# Mutations in an antibody Fv against a LigA-related protein

The target, a DNA ligase LigA-related protein from Pseudomonadaceae (possibly a single domain): MTVPTMTINGHDIQGMPIRLLFVRYLMASFLYYQLDEASPWSDHEYDAACKRLYDEWGTFEHPHKVFADRDCLTAGSGYQIRYYPKITQSAALRWARGDT

The starting Fv: VH: EVQLVESGGGLVQPGGSLRLSCAASGFTYNYGDAHWVRQAPGKGLEWVAYINPYFDFTSYADSVKGRFTISADTSKNTAYLQMNSLRAEDTAVYYCARLYEDLERGEWTYYWGQGTLVTVSS VL: DIQMTQSPSSLSASVGDRVTITCRASQSIYNDLAWYQQKPGKAPKLLIYSASSLKSGVPSRFSGSRSGTDFTLTISSLQPEDFATYYCQQDFYGDWTFGQGTKVEIK

Backbone model:
């Protein structure tokens, strides 16, 4: 399994690999809904990510998909994610600091 | 059985270099994050460095920035600490701590090795 | 940089005593605090993670709590094997910071 890298532009919602977009979606959702903080994505970027992930949901696999489902991708539904892997939480906090 | 084994410690003169290794076995994932933590004789725990090979992040304590480099080889499930320009105050036992995620239970922990001693003596 | 101020630096107690160790973070870290036990010559052992979650296999006499940026480790009835040094550790961001440690000596 190839380990994805975070060197890809985190704001290129349409161009980034779908598996990496999913990881960033979990990171942004953790910041927004669990911490009640802003993420590096604008609301427009978040909504665009949700739309792309919704449309392509069946096209990719990821070990962390078990914590989300297609219903989480509708507007406001990221609120329903109940667990974020520790590595996702750590990456989200660093992303919010500007470290990625 | 999950195990972490640190190696590469030893005696070195000030200004010298050492490379520490932290080999993991029994992990089902090769890309969890890792930390190095050191403890000088009779002192408390001091965080040294962090790597997240999945997200390609590294960070360092101010006391080691520019001198130490953390890296990982995910194919060997091993993290490394390259230590250059060593000083007497770097003398410590160096521990590796590796993240383990239990995705089925929604839990996580850090496993720690038993440590490797680095002695920097003129 | 997040500072963790741990107190007391040492204490002496008898078997059966209730022991309380405190740690204060210099800023909000939510529940991202761990408590470790370390015995001489050994690696630190995780007791409590996420402020109050007991690590599997750790005796139930250990507990953790949070009030704002103040965190507490409690040992409800001290046992002879609890003679050790205890550290709090913030795990916010992944740039770890440890408290100075509390040495618990059994009288």
């Amino acid at each position: 399994m190839t380990v994805p890298t975070m060197t890809i532009n985190g704001h290129d919602i349409q161009g980034m690999p779908i598996r990496l977009l999913f990881v960033r979606y979990l990171m942004a959702s953790f910041l927004y809904y669990q911490l009640d903080e802003a993420s590096p994505w604008s609301d427009h970027e978040y909504d665009a990510a949700c739309k792309r992930l919704y449309d392509e949901w069946g096209t990719f696999e990821h070990p962390h998909k078990v914590f989300a489902d297609r219903d989480c991708l509708t507007a406001g539904s990221g609120y329903q994610i109940r667990y974020y892997p520790k590595i996702t939480q750590s990456a989200a906090l660093r992303w919010a600091r500007g470290d990625t | 059985e999950v195990q972490l084994v640190e190696s590469g410690g030893g005696l070195v003169q000030p200004g010298g270099s050492l490379r520490l290794s932290c080999a993991a076995s029994g992990f089902t994932y090769n890309y969890g994050d890792a930390h190095w933590v050191r403890q000088a004789p009779g002192k408390g725990l001091e965080w040294v460095a962090y790597i997240n090979p999945y997200f390609d992040f590294t960070s360092y304590a101010d006391s080691v920035k520019g001198r130490f480099t953390i890296s990982a080889d995910t194919s060997k499930n091993t993290a490394y600490l390259q230590m250059n320009s060593l000083r007497a105050e770097d003398t410590a036992v160096y521990y590796c701590a590796r993240l383990y995620e239990d995705l089925e239970r929604g839990e996580w922990t850090y496993y720690w090795g038993q440590g490797t001693l680095v002695t920097v003596s003129s | 940089d997040i500072q963790m101020t741990q107190s007391p630096s040492s204490l002496s107690a008898s078997v059966g005593d209730r022991v309380t160790i405190t740690c204060r973070a210099s800023q909000s870290i939510y529940n991202d605090l761990a408590w470790y036990q370390q015995k001489p010559g050994k690696a630190p052992k995780l007791l409590i993670y996420s402020a109050s979650s007991l690590k599997s296999g750790v005796p139930s006499r250990f507990s953790g709590s949070r009030s704002g940026t103040d965190f507490t480790l409690t040992i409800s009835s001290l046992q002879p094997e609890d003679f050790a040094t205890y550290y709090c550790q913030q795990d916010f961001y992944g740039d770890w910071t440890f408290g100075q440690g509390t040495k618990v000596e059994i009288k």

H: and L: mark the antibody's heavy and light chains, each numbered sequentially, and unprefixed residues are the target's.

The site was mostly helical. CDR-H2 lay against hydrophobic V23, M27, I87 and A91. CDR-H3 reached H64, F67, P85 and K86, while CDR-L3 met K86, L93, R94 and R97. All structures and binding effects here come from computation rather than measurement. Each mutant was built on the incumbent, the best design up to that point, and compared with it.

## H:Y54S + H:Y110W

H:Y54, in CDR-H2, had rested against P4, V23 and I87 and hydrogen-bonded to H62. H:Y110, in CDR-H3, had no lasting contact. In short, binding was likely worse.

The serine only grazed I87, and the tryptophan stayed off the target. Stripping a ring from a hydrophobic patch was the probable cost, although neither mutation was tested alone.

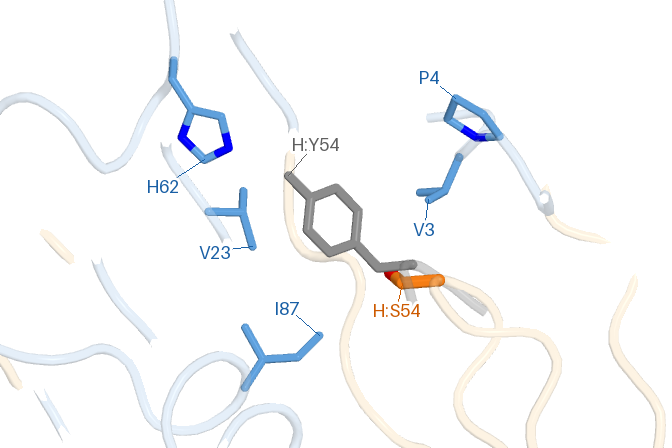
H:Y54S near P4, V23, H62 and I87, with the old side chain gray, the new one orange and target residues blue. In every panel, a dashed line is a polar contact in that particular model; the text goes by what most predictions agree on, which may be fewer bonds.

## H:E101D + H:G106M

In CDR-H3, H:E101 had lain against P85 and K86 and hydrogen-bonded to the backbone of K86 and I87. H:G106 had brushed Y83. Predicted binding was on par with the incumbent's, so neither mutation was kept.

Aspartate preserved the backbone bonds and added one to Y83, suggesting that a shorter carboxylate could serve. Methionine reached F67 and Y83 without a net benefit for the pair.

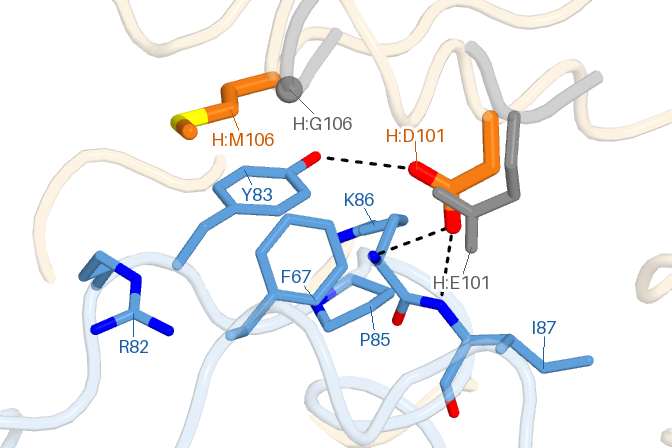
H:E101D + H:G106M near F67, Y83, P85, K86 and I87.

## H:Y54S + H:F55Y + L:Y93S

H:Y54 had covered P4, V23 and I87, and H:F55 had touched M6, V23, M27 and A91. L:Y93, in CDR-L3, had lain along L93 and R97, its backbone bonded to R94. In the model, these mutations appeared to impair binding.

H:Y55 gained a hydrogen bond to T88 and L:S93 one to R97, but both serines gave up their predecessors' packing. The new bonds probably could not repay that loss.

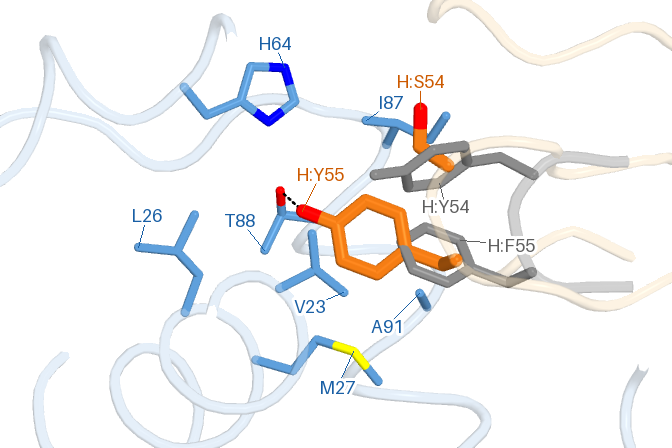
H:F55Y + H:Y54S near V23, M27, H64, I87, T88 and A91.

## H:D56I + H:W108Y

H:D56, in CDR-H2, had only skimmed T5 and M6, while H:W108, in CDR-H3, had leaned on K86. The computed verdict was stabilizing for binding, and this mutant became the incumbent.

Isoleucine settled against T5 and M6, plausibly a better match for them than a charged group. Tyrosine kept the K86 contact, and L:D32 gained a salt bridge to that lysine. Either mutation could have supplied the gain.

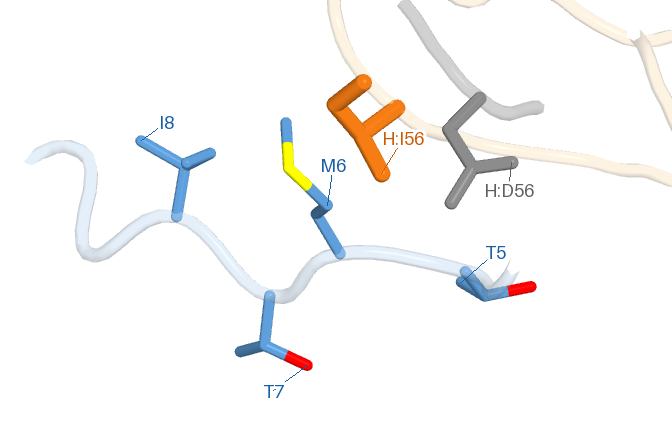
H:D56I near T5, M6, T7 and I8.

## H:N52S + L:Y30R

H:N52, in CDR-H2, had lightly touched I87 and A91. L:Y30, in CDR-L1, had contacted L35 and hydrogen-bonded to E37. With both mutations in place, the Fv was predicted to outperform the incumbent, and both were carried forward.

Serine stood clear of the target, and arginine kept only the L35 contact. Elsewhere, H:Y54 regained V23 and the L:F92 backbone bonded to S90. The mutated residues' own contacts did not explain the gain, which may have come from neighbors resettling.

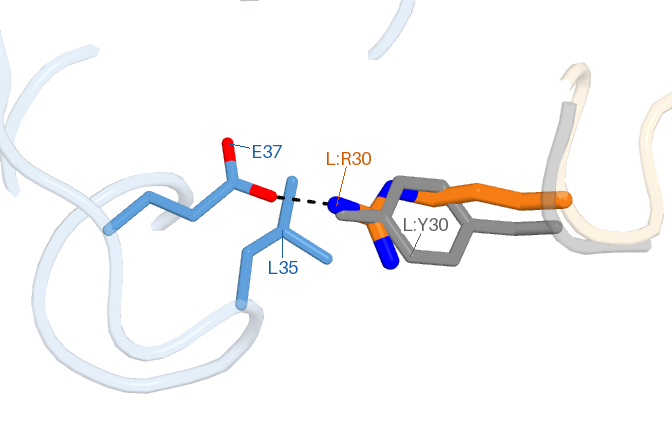
L:Y30R near L35 and E37.

## H:F55Y + H:E101M + L:D91E

H:F55 had sat among V23, M27, I87 and A91, and H:E101 had held the K86 and I87 backbone. L:D91, in CDR-L3, had formed a salt bridge with K86. Put briefly, binding was likely far worse.

H:Y55 added hydrogen bonds to H64 and T88. However, methionine touched only F67, and L:E91 made no salt bridge. Methionine cannot reproduce a carboxylate's hydrogen bonds, so a loosened hold around K86 was the likely cause.

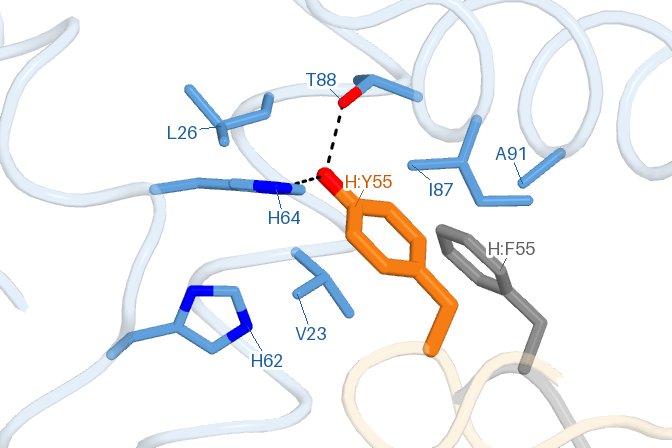
H:F55Y near V23, L26, H64, I87, T88 and A91.

## H:Y29L + H:E101M + H:L103I

H:Y29, in CDR-H1, had rested on P63, and H:E101 had bonded to the K86 and I87 backbone. H:L103, in CDR-H3, had spanned P63, H64, F67 and P85. Modelled binding fell far below the incumbent's.

Leucine scarcely reached P63, and isoleucine retained only F67. Methionine lay against F67 and Y83 without the backbone bonds. Its recurrence pointed to H:101, though the thinner packing could also have contributed.

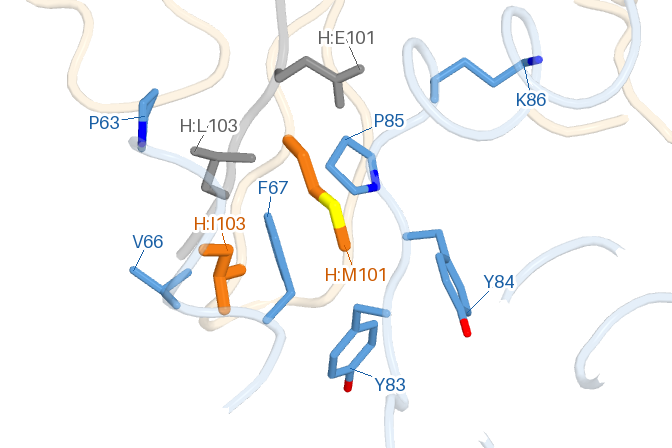
H:E101M + H:L103I near P63, F67, Y83, P85 and K86.

## H:E101Y + H:Y110T + L:D91Y

All three original residues had met K86: H:E101 through backbone bonds, H:Y110 marginally, and L:D91 through a salt bridge. The mutations appeared to impair predicted binding severely.

H:Y101 lay against Y83, H:T110 lost touch, and L:Y91 merely leaned on K86. H:Y108 picked up a bond to the K86 backbone, but that apparently could not make up for removing carboxylates beside the lysine.

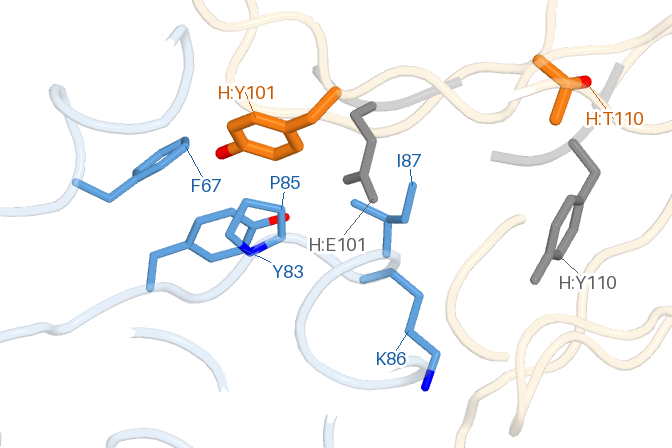
H:E101Y + H:Y110T near F67, Y83, P85, K86 and I87.

## H:N30D + H:P53T + H:L99D

H:N30, in CDR-H1, had been clear of the target. H:P53, in CDR-H2, had touched V3, and H:L99, in CDR-H3, had met K86 and I87. The set was computed to stabilize binding and became the incumbent.

H:D30 made no lasting contact, threonine kept V3, and H:D99 only grazed I87. H:Y31 shifted toward R19, H62 and P63. These contacts offered no clear explanation, though added negative charge may have suited a site bearing R19 and K86.

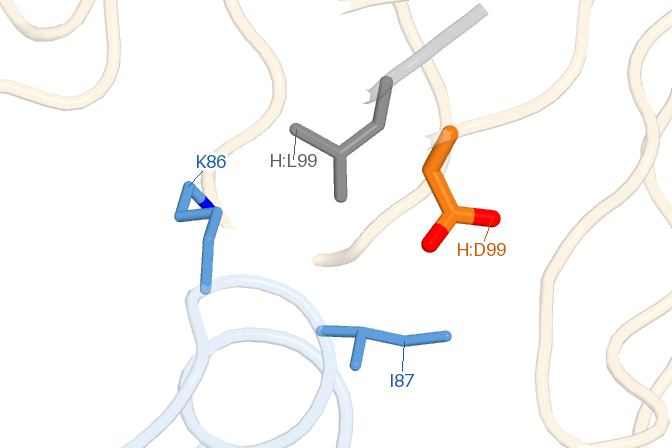
H:L99D near K86 and I87.

## L:D32N + L:F92T

L:D32, in CDR-L1, had formed a salt bridge with K86. L:F92, in CDR-L3, had covered L93 and bonded to S90 through its backbone. So mutated, the Fv matched the incumbent in predicted binding, and the incumbent stayed.

Asparagine still hydrogen-bonded to K86, while threonine made only glancing contacts. Either the lost interactions mattered little or gains elsewhere, including a salt bridge from L:R30 to E37, offset them.

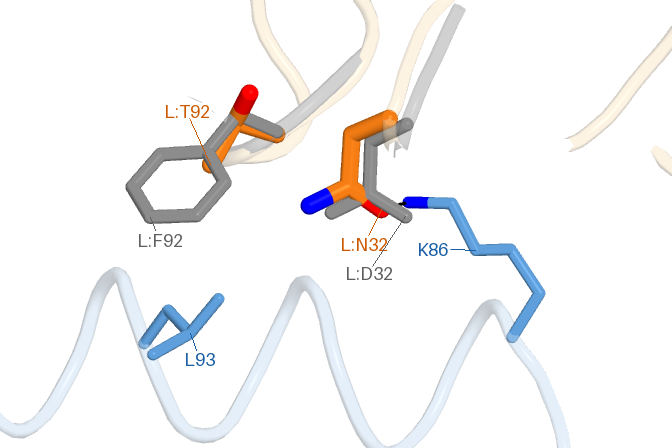
L:F92T + L:D32N near K86 and L93.

## H:Y50V + L:F92W

H:Y50, in CDR-H2, had hydrogen-bonded to R94, and L:F92 had contacted S90 and L93. The short version was that binding was likely much worse.

Valine lost the target, while tryptophan kept phenylalanine's contacts. H:Y54 also came away from H64 and I87. The previous mutant had lost the H:Y50 bond without net harm, so the missing ring or the bulkier tryptophan may instead have disturbed the fit.

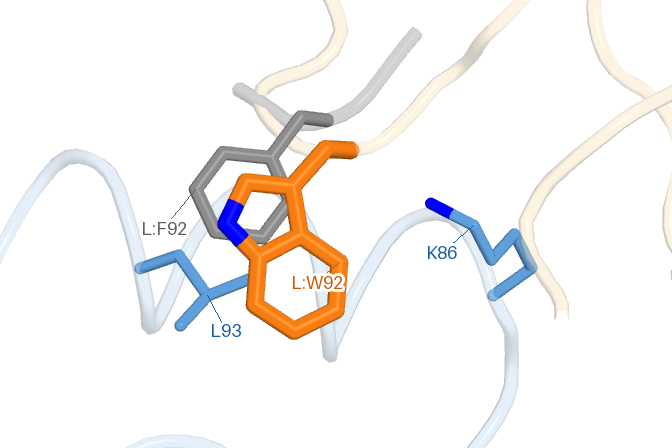
L:F92W near K86 and L93.

## H:D33A + H:Y108R + L:D95E

H:D33, in CDR-H1, had touched I87, and H:Y108 had leaned on K86. L:D95, in CDR-L3, had formed a salt bridge with R94. Binding was predicted to be worse than the incumbent's.

Alanine hardly reached I87, and arginine put a positive charge against K86. Glutamate bridged both R94 and R97 but approached the target's D99. Repulsion at either place could have outweighed the extra salt bridge.

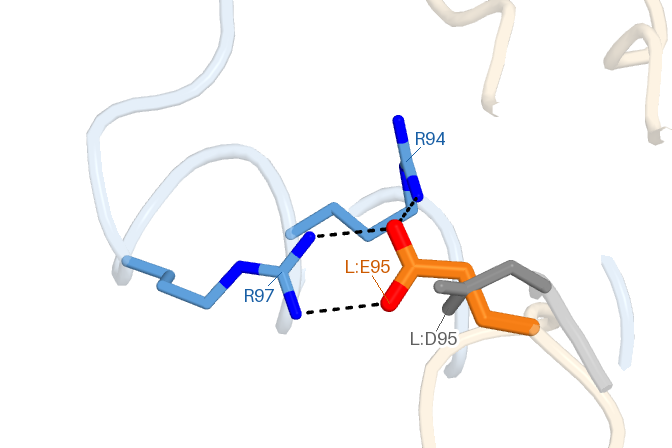
L:D95E near R94 and R97.

## H:F57Y + H:G106L + H:E107T

H:F57, in CDR-H2, had lain against R94, D99 and T100. H:G106 and H:E107, in CDR-H3, had no persistent contacts. The mutations appeared to improve modelled binding, and all were kept.

Tyrosine added a hydrogen bond to R94. Leucine nestled against F67 and Y83, with a backbone bond to Y83, which threonine just brushed. H:D30 also paired with R19. Methionine at H:106 had reached the same rings without a net gain, so that packing alone may not account for the improvement.

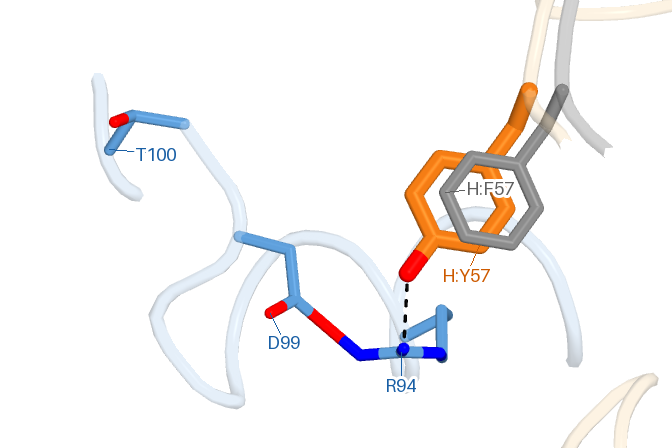
H:F57Y near R94, D99 and T100.

## H:Y57Q + L:R30Q

H:Y57 had both lain against R94 and hydrogen-bonded to it, while L:R30 had bonded to Q89. The computed verdict was strongly destabilizing for binding.

H:Q57 bonded to R94 and D99 but no longer packed against the arginine, and L:Q30 lost contact. H:F55 also lost its contacts with R24 and R94. A ring beside R94 may matter more than hydrogen bonding, although the light-chain mutation could share the blame.

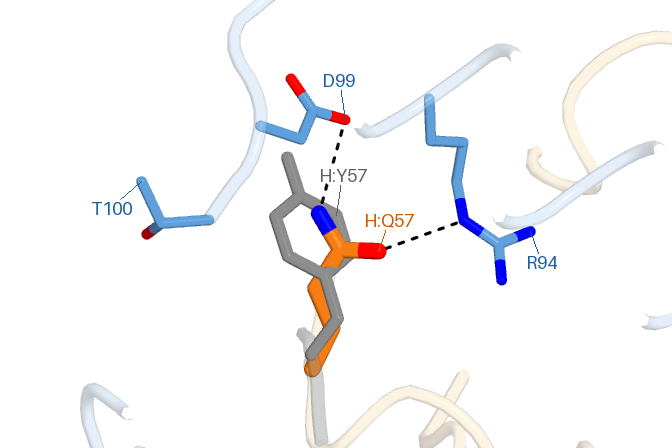
H:Y57Q near R94, D99 and T100.

## H:Y31A + H:Y108E

H:Y31, in CDR-H1, had touched P63, H64 and I87 and hydrogen-bonded to H64. H:Y108 had rested on K86. With these mutations, the Fv underperformed the incumbent in predicted binding.

Alanine kept only a faint touch on I87. Glutamate contacted P85 and K86 and bonded to Y83 and the K86 backbone. Those additions probably did not compensate for losing one or both rings.

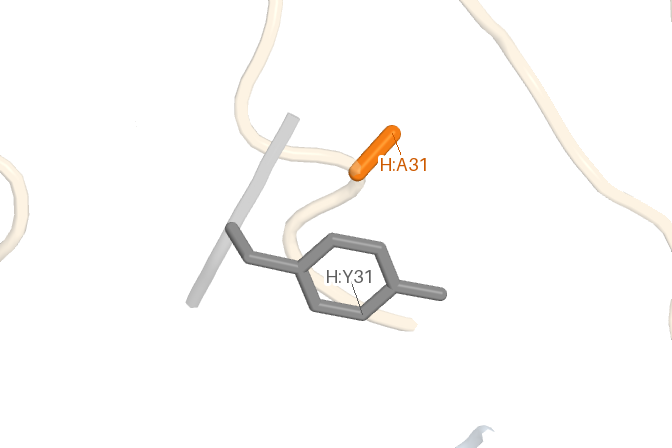
H:Y31A, with the old binder laid onto the new pose and no target residue close enough to draw.

## H:T58R + H:Y108A

H:T58, in CDR-H2, had stood away from the target, and H:Y108 had rested on K86. In brief, binding was likely worse.

Arginine reached T5 and bonded to the backbone of V3 and P4, but alanine left K86 almost untouched. Together with the arginine and glutamate results at H:108, this suggested a preference for a ring there.

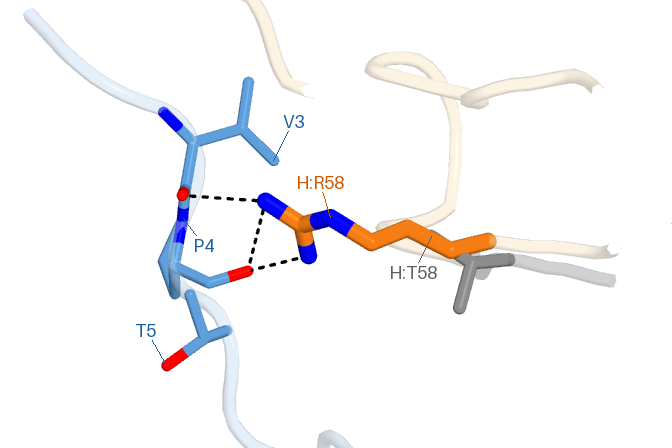
H:T58R near V3, P4 and T5.

## The resulting design

The best design overall was the H:F57Y + H:G106L + H:E107T mutant, which also carried H:D56I + H:W108Y, H:N52S + L:Y30R and H:N30D + H:P53T + H:L99D. It was predicted to bind far better than the start, with a confidently modelled interface.

Its sequences: VH: EVQLVESGGGLVQPGGSLRLSCAASGFTYDYGDAHWVRQAPGKGLEWVAYISTYFIYTSYADSVKGRFTISADTSKNTAYLQMNSLRAEDTAVYYCARDYEDLERLTYTYYWGQGTLVTVSS VL: DIQMTQSPSSLSASVGDRVTITCRASQSIRNDLAWYQQKPGKAPKLLIYSASSLKSGVPSRFSGSRSGTDFTLTISSLQPEDFATYYCQQDFYGDWTFGQGTKVEIK

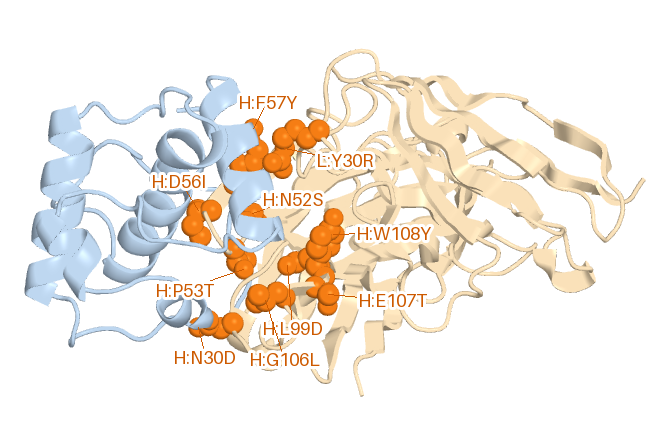
The whole final complex, with the target pale blue, the binder pale orange and side chains that differ from the start as orange spheres.

## What the target wants

Because mutations always came in groups, each positional preference is an inference. The predictions favored a carboxylate at H:101, glutamate or aspartate, to hold the backbone of K86 and I87. Around K86 they also favored aspartate at L:91 and an aromatic ring at H:108, while L:32 tolerated asparagine.

On the nonpolar surfaces, they favored H:Y31 and H:Y54 near H64 and I87, H:F55 against M27 and A91, H:I56 against I8 and L20, and leucines at H:103 and H:106 around F67. At R94 they favored H:Y57 and L:D95, with L:Y93 lying alongside. L:R30 belonged to the preferred set too, though its partners varied.

The predictions argued against uncharged replacements at H:101, shrinking the contacting rings to serine or alanine, and placing a positive charge against K86. Mutants that gained hydrogen bonds while giving up aromatic packing were repeatedly predicted to bind worse.